Biochemist: The target is a PTS EIIA type-2 domain-containing protein from Poribacteria bacterium: MNLSEALMAGGIKELSSSEKYGAINELIELADQKGLLNDKAKFKEAVVNRERQQSTGLENGVAVPHALSEGVREVFACLGISKDGVEFQTLDGKPAKLIFLIGAPPAMNTDYLSVLSKVARMFIRPEMRRKVLEAPSPEDVMRIIKEEELRMSGGVLFR

The starting nanobody, numbered sequentially along its chain, is: QVQLVESGGGLVQTGGSLRLSCAASGRTPIIRAMGWFRQAPGKEREFVSSIEWSDDSTFYANSVKGRFTISRDNAKNTVYLQMNSLKAEDTAVYYCAASVFGGVGYDSPIMYHYWGQGTQVTVSS

A model of the two together, with the target as the first chain:
Amino acid sequence: MNLSEALMAGGIKELSSSEKYGAINELIELADQKGLLNDKAKFKEAVVNRERQQSTGLENGVAVPHALSEGVREVFACLGISKDGVEFQTLDGKPAKLIFLIGAPPAMNTDYLSVLSKVARMFIRPEMRRKVLEAPSPEDVMRIIKEEELRMSGGVLFR
Amino acid sequence: QVQLVESGGGLVQTGGSLRLSCAASGRTPIIRAMGWFRQAPGKEREFVSSIEWSDDSTFYANSVKGRFTISRDNAKNTVYLQMNSLKAEDTAVYYCAASVFGGVGYDSPIMYHYWGQGTQVTVSS
Repeated sequence: MNLSEALMAGGIKELSSSEKYGAINELIELADQKGLLNDKAKFKEAVVNRERQQSTGLENGVAVPHALSEGVREVFACLGISKDGVEFQTLDGKPAKLIFLIGAPPAMNTDYLSVLSKVARMFIRPEMRRKVLEAPSPEDVMRIIKEEELRMSGGVLFR
Repeated sequence: QVQLVESGGGLVQTGGSLRLSCAASGRTPIIRAMGWFRQAPGKEREFVSSIEWSDDSTFYANSVKGRFTISRDNAKNTVYLQMNSLKAEDTAVYYCAASVFGGVGYDSPIMYHYWGQGTQVTVSS
């Protein structure tokens, strides 16, 4: 499953919160508004519990809060963008500017892992982070991501 | 970027032991887990063992549990695989791998973003 397919389900928004759990809640509300949650409270509990075990804040302004939960109907990704950044207890201590909330039902674990892996692989690249942060609209963000997916699907480039 | 270099492979008799090493260099602070995978000729790459960077939790494939031990040296960004009681079926190329995630999909190759070139382990009778 491609990241762009998961993002079409969940969507992309600009975040207003500067705090980790406030930002996570904004993205959970977006997923709920999209009809992706059978049980919002159950999914929220799963995401918060996972985040408390170990921060999903990576380096260079990226965070990937995630959970498997019976409260989720299908695999989705919600991207929150914050130009000012969200305090996320990241590895390098810098605020997170790109926050990917990823959810799935347990039965869809393979697609869930595929989406998680693709977020990390894509946004390790500084050029991708810059392009998405500078994009003028969610439509342009989606176009940028789809273009990178085509480049990555060009076969066994990393073998 | 992260580069991984395996060492310690070779030829050993059944029942013998080997110790594999994997040294990580480059942007190593992004690593949240490291693991070992192996691939025998004509077979798919399979999970062997992994270790989590945050709390040193370890995981093992059933086929190696009790015989193999994964460990690391925090000061050198190096992971080790101590392989004891080796069997003919342990013959494979062993790959070191690194993930930017912890606690999810530790036995899935897709969750590993950096890979070494591999080191051959051959177990003969």

All structures and outcomes here come from computation, not experiment.

What does S54Q+H113W do?

Structural biologist: It comes out behind in the prediction. Originally, Ser54 in CDR2 grazes target Gln54, and His113 in CDR3 rests against target Ala120 and Arg121. The mutant cannot be placed reliably, so contacts don't explain the loss. The starting sequence remains the working design.

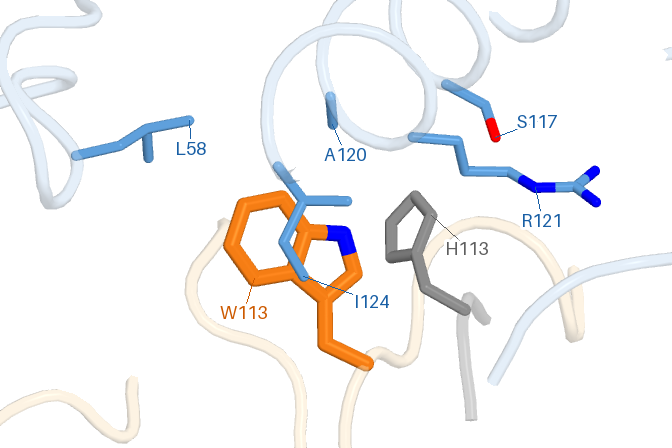
H113W near target Ala120 and Arg121, with the old side chain gray, the new one orange and target residues blue. Here and below, any dashes link polar atoms that lie close in one sampled model; some don't hold up in repeat predictions, and the text doesn't count them.

Biochemist: And S54H alone?

Structural biologist: The modelled interface improves. Histidine lies against target Gln54, which serine scarcely reaches, so the extra reach probably helps. This becomes the working design.

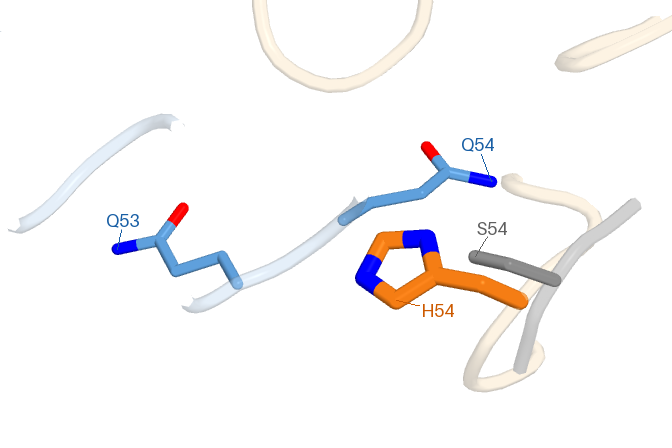
S54H beside target Gln53 and Gln54.

Biochemist: What about R32K+F101L?

Structural biologist: Predicted binding is weaker, so both are dropped. Arg32 in CDR1 hydrogen-bonds to the target backbone at Ser55 and Gly57; lysine, lacking arginine's forked tip, keeps only the Ser55 bond. In CDR3, Leu101 retains target Leu116 and Ala120 but loses Val64. Binder Val104 gains contact with target Leu113, while binder Gly102 loses its backbone bond to target Arg50. Neither change can be blamed alone.

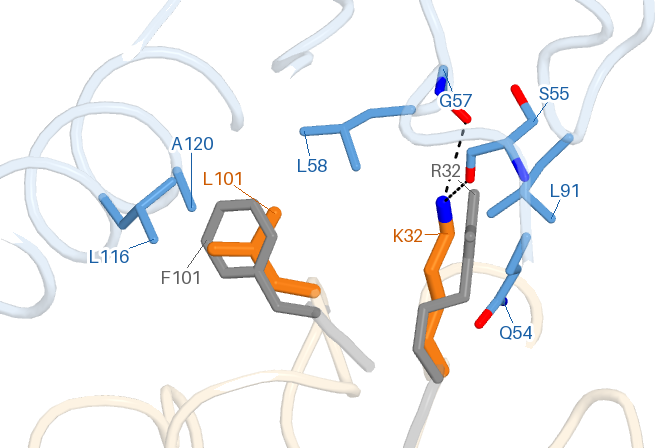
R32K+F101L with target Ser55, Gly57, Leu116 and Ala120.

Biochemist: How does I30Y+F101L fare?

Structural biologist: The prediction is about level, and the working design stays. Tyrosine in CDR1 lies against target Glu59, as isoleucine does. Binder Leu101 here meets target Leu58 as well as Val64, Leu116 and Ala120, suggesting that another hydrophobic residue can serve this patch. The binder again gains the Val104 contact and loses the Gly102 bond.

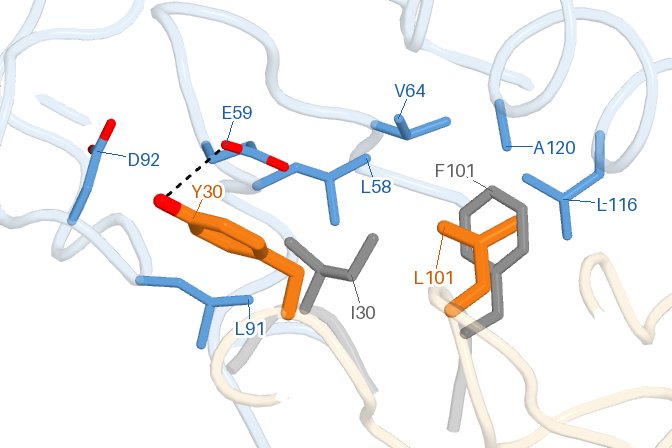
I30Y+F101L with target Leu58, Glu59, Val64 and Leu116.

Biochemist: What happens with G105D+M111L?

Structural biologist: A large predicted loss rules it out. In the working design's CDR3, Gly105 skims target Leu113, and Met111 covers target Leu113, Leu116 and Ser117. The mutant has no dependable placement. A charge beside a hydrophobic surface could be costly, as could losing methionine's flexible reach.

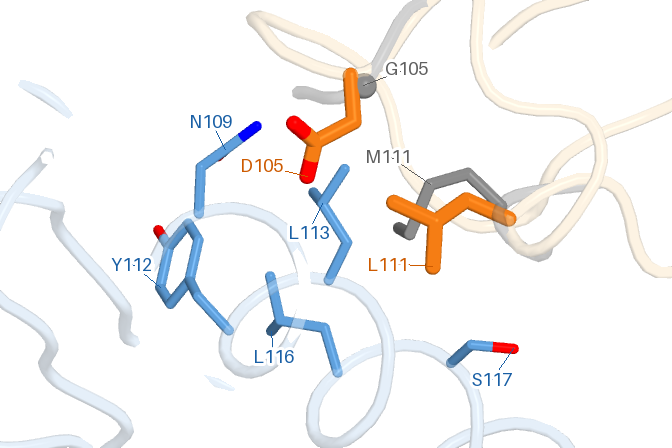
G105D+M111L laid onto the earlier design's pose, near target Leu113, Leu116 and Ser117.

Biochemist: And H54R+H113L?

Structural biologist: This pair is predicted to stabilize the complex, and both are carried forward. The partners stay the same: binder Arg54 meets target Gln54, and binder Leu113 meets target Ala120 and Arg121. Leucine may better suit alanine's methyl group and arginine's aliphatic stem, but its contribution isn't isolated.

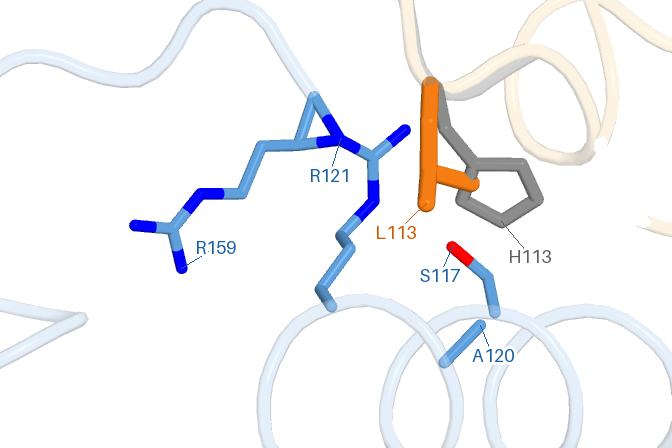
H113L near target Ser117, Ala120 and Arg121.

Biochemist: What does V100I+F101R do?

Structural biologist: The modelled interface deteriorates sharply, and neither is kept. Beforehand, Val100 in CDR3 brushes target Leu58 and Ala120, while neighbouring Phe101 sits on target Leu116 and Ala120. The mutant's position is uncertain, but burying a charge on that nonpolar helix face is a plausible problem.

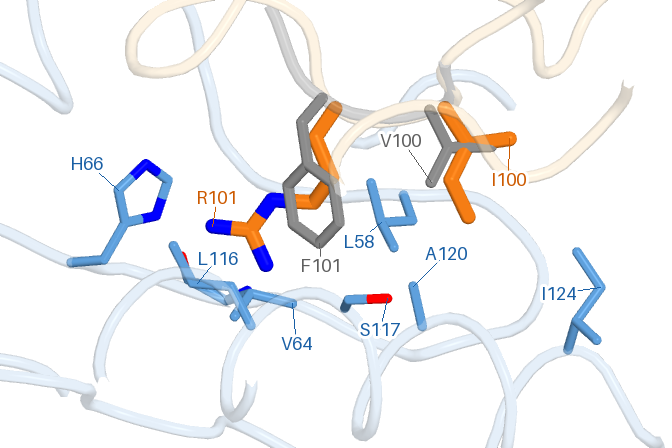
V100I+F101R superimposed on the earlier design's pose, with target Leu58, Leu116 and Ala120.

Biochemist: And F101H by itself?

Structural biologist: It comes out far behind in the prediction and is discarded. No trustworthy arrangement emerges. Histidine is aromatic but more polar than phenylalanine, so I infer that target Leu116 and Ala120 need a hydrophobic partner more than a ring.

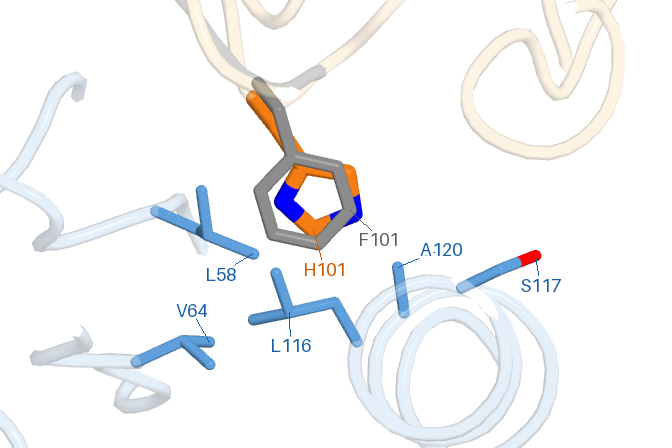
F101H overlaid on the earlier design's pose, near target Val64, Leu116 and Ala120.

Biochemist: How about R32F?

Structural biologist: Predicted binding is much weaker, so arginine stays. It touches target Gln54 and Leu91 while bonding to the backbone of Ser55 and Gly57. Phenylalanine's side chain cannot donate those hydrogen bonds, which may explain why the mutant finds no convincing fit.

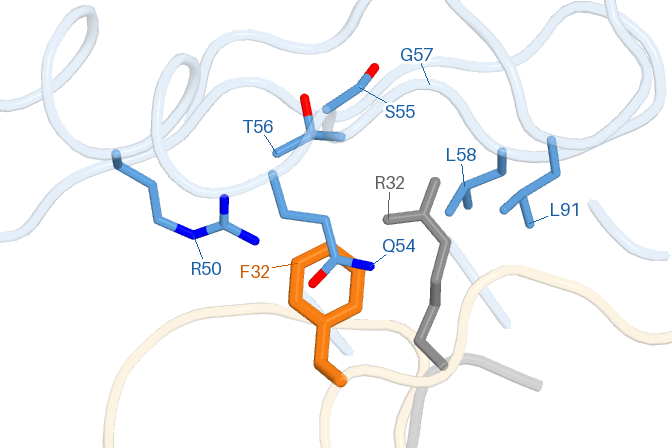
R32F with target Gln54, Ser55, Gly57 and Leu91.

Biochemist: What comes of I110S?

Structural biologist: It is predicted to destabilize the complex greatly and is dropped. Ile110 in CDR3 leans on target Ser114, and its backbone bonds to target Ser117 and Arg121. Serine keeps only the Arg121 bond, and binder Arg32 also loses its bond to target Gly57. Isoleucine's bulk probably helps seat the loop.

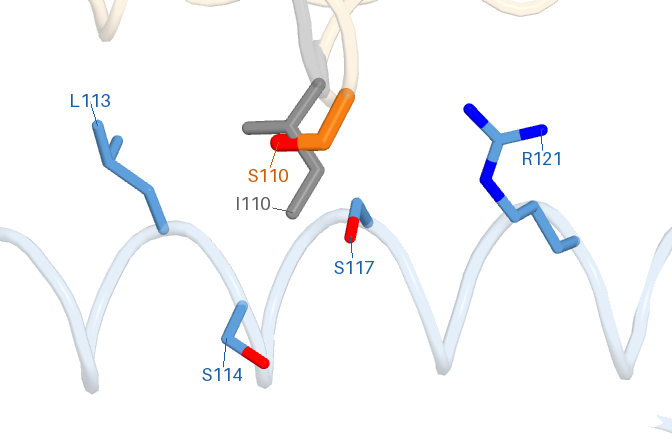
I110S beside target Ser114, Ser117 and Arg121.

Biochemist: And I30L?

Structural biologist: The prediction is essentially unchanged, so isoleucine remains. Leucine rests on target Glu59 just as isoleucine and tyrosine do, suggesting that this contact tolerates different shapes.

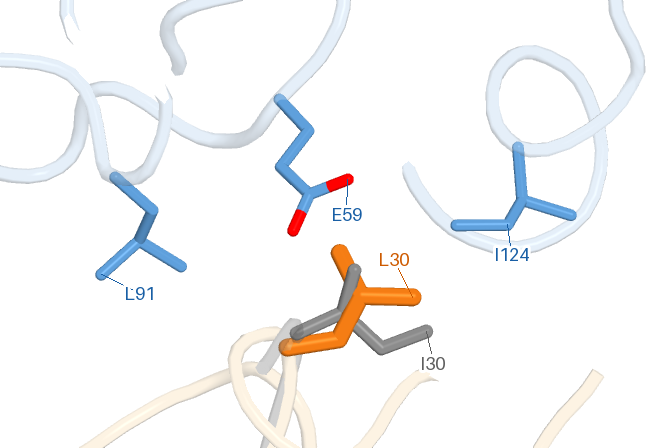
I30L near target Glu59 and Leu91.

Biochemist: What about R54W?

Structural biologist: Predicted binding holds about steady, and arginine is retained. Tryptophan also lies against target Gln54, so reach seems to matter more here than charge.

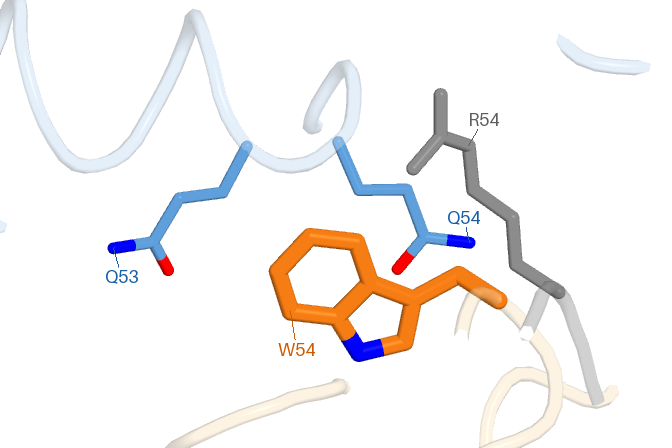
R54W beside target Gln53 and Gln54.

Biochemist: How does P29F+L113F do?

Structural biologist: It comes out about even in the prediction and isn't adopted. Phe29 in CDR1 settles against target Leu91, which proline only grazes. Binder Phe113 adds target Ser117 to its contacts, and binder Phe101 reaches target His66. However, binder Arg32 loses both bonds to the target backbone, perhaps cancelling the added packing.

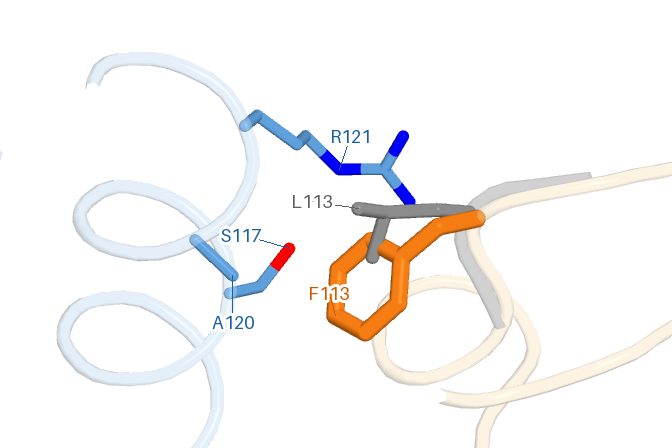
L113F with target Ser117, Ala120 and Arg121.

Biochemist: And P29F+S108A?

Structural biologist: That gives a predicted gain, and both enter the working design. Binder Phe29 only brushes target Leu91, as proline does, and Glu59. In CDR3, residue 108 scarcely meets target Leu113 as either serine or alanine. These contacts don't explain the gain, and neither change can take sole credit.

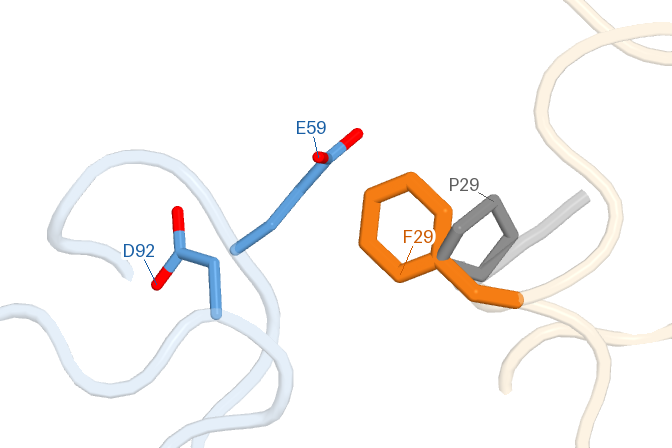
P29F near target Glu59 and Asp92.

Biochemist: What does R54A+L113F do?

Structural biologist: The modelled interface deteriorates, so the working design stands. Alanine largely gives up arginine's contact with target Gln54. Binder Phe113 again adds target Ser117, but binder Met111 loses target Leu116. Either change could contribute.

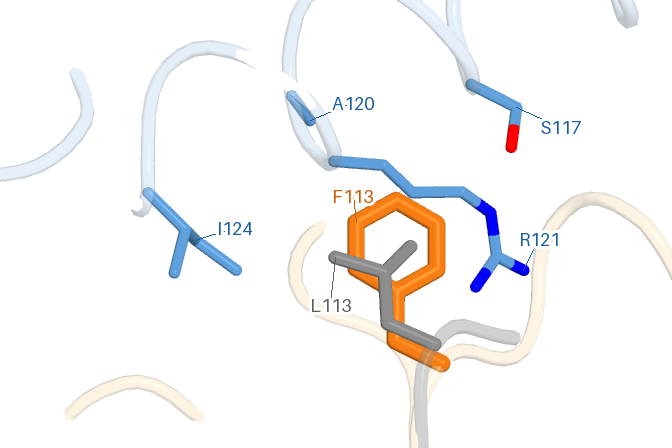
L113F with target Ser117, Ala120, Arg121 and Ile124.

Biochemist: Which design is best overall?

Structural biologist: The one carrying P29F+S54R+S108A+H113L. It comes out far ahead of the start in the prediction, with a confidently modelled interface: QVQLVESGGGLVQTGGSLRLSCAASGRTFIIRAMGWFRQAPGKEREFVSSIEWRDDSTFYANSVKGRFTISRDNAKNTVYLQMNSLKAEDTAVYYCAASVFGGVGYDAPIMYLYWGQGTQVTVSS

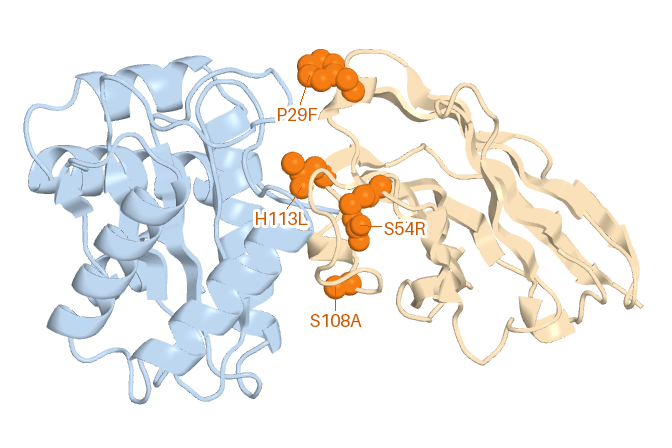
The final complex, with the target pale blue, the binder pale orange and side chains that differ from the start as orange spheres.

Biochemist: So what does this target want from a binder?

Structural biologist: The predictions favor a hydrophobic CDR3 against the target's helical surface from Leu113 to Arg121. That means binder Phe101, Ile110, Met111 and Leu113, although only 101 and 110 are probed by single changes. The binder backbone adds hydrogen bonds from Gly102, Ile110 and Tyr112.

At the target's loop, they favor binder Arg32 bonding to the backbone of Ser55 and Gly57, and a side chain at binder position 54 long enough to reach target Gln54. Target Glu59 takes a salt bridge from binder Arg27, which is never varied, and accepts several bulky residues at binder position 30. Binder Phe29 and Ala108 are favored as a pair, for unclear reasons.

The predictions argue against polar residues at binder position 101, shrinking Ile110 to serine, replacing Arg32, and combining Asp105 with Leu111. Extra packing appears to offer little when it costs the hydrogen bonds to the target's backbone.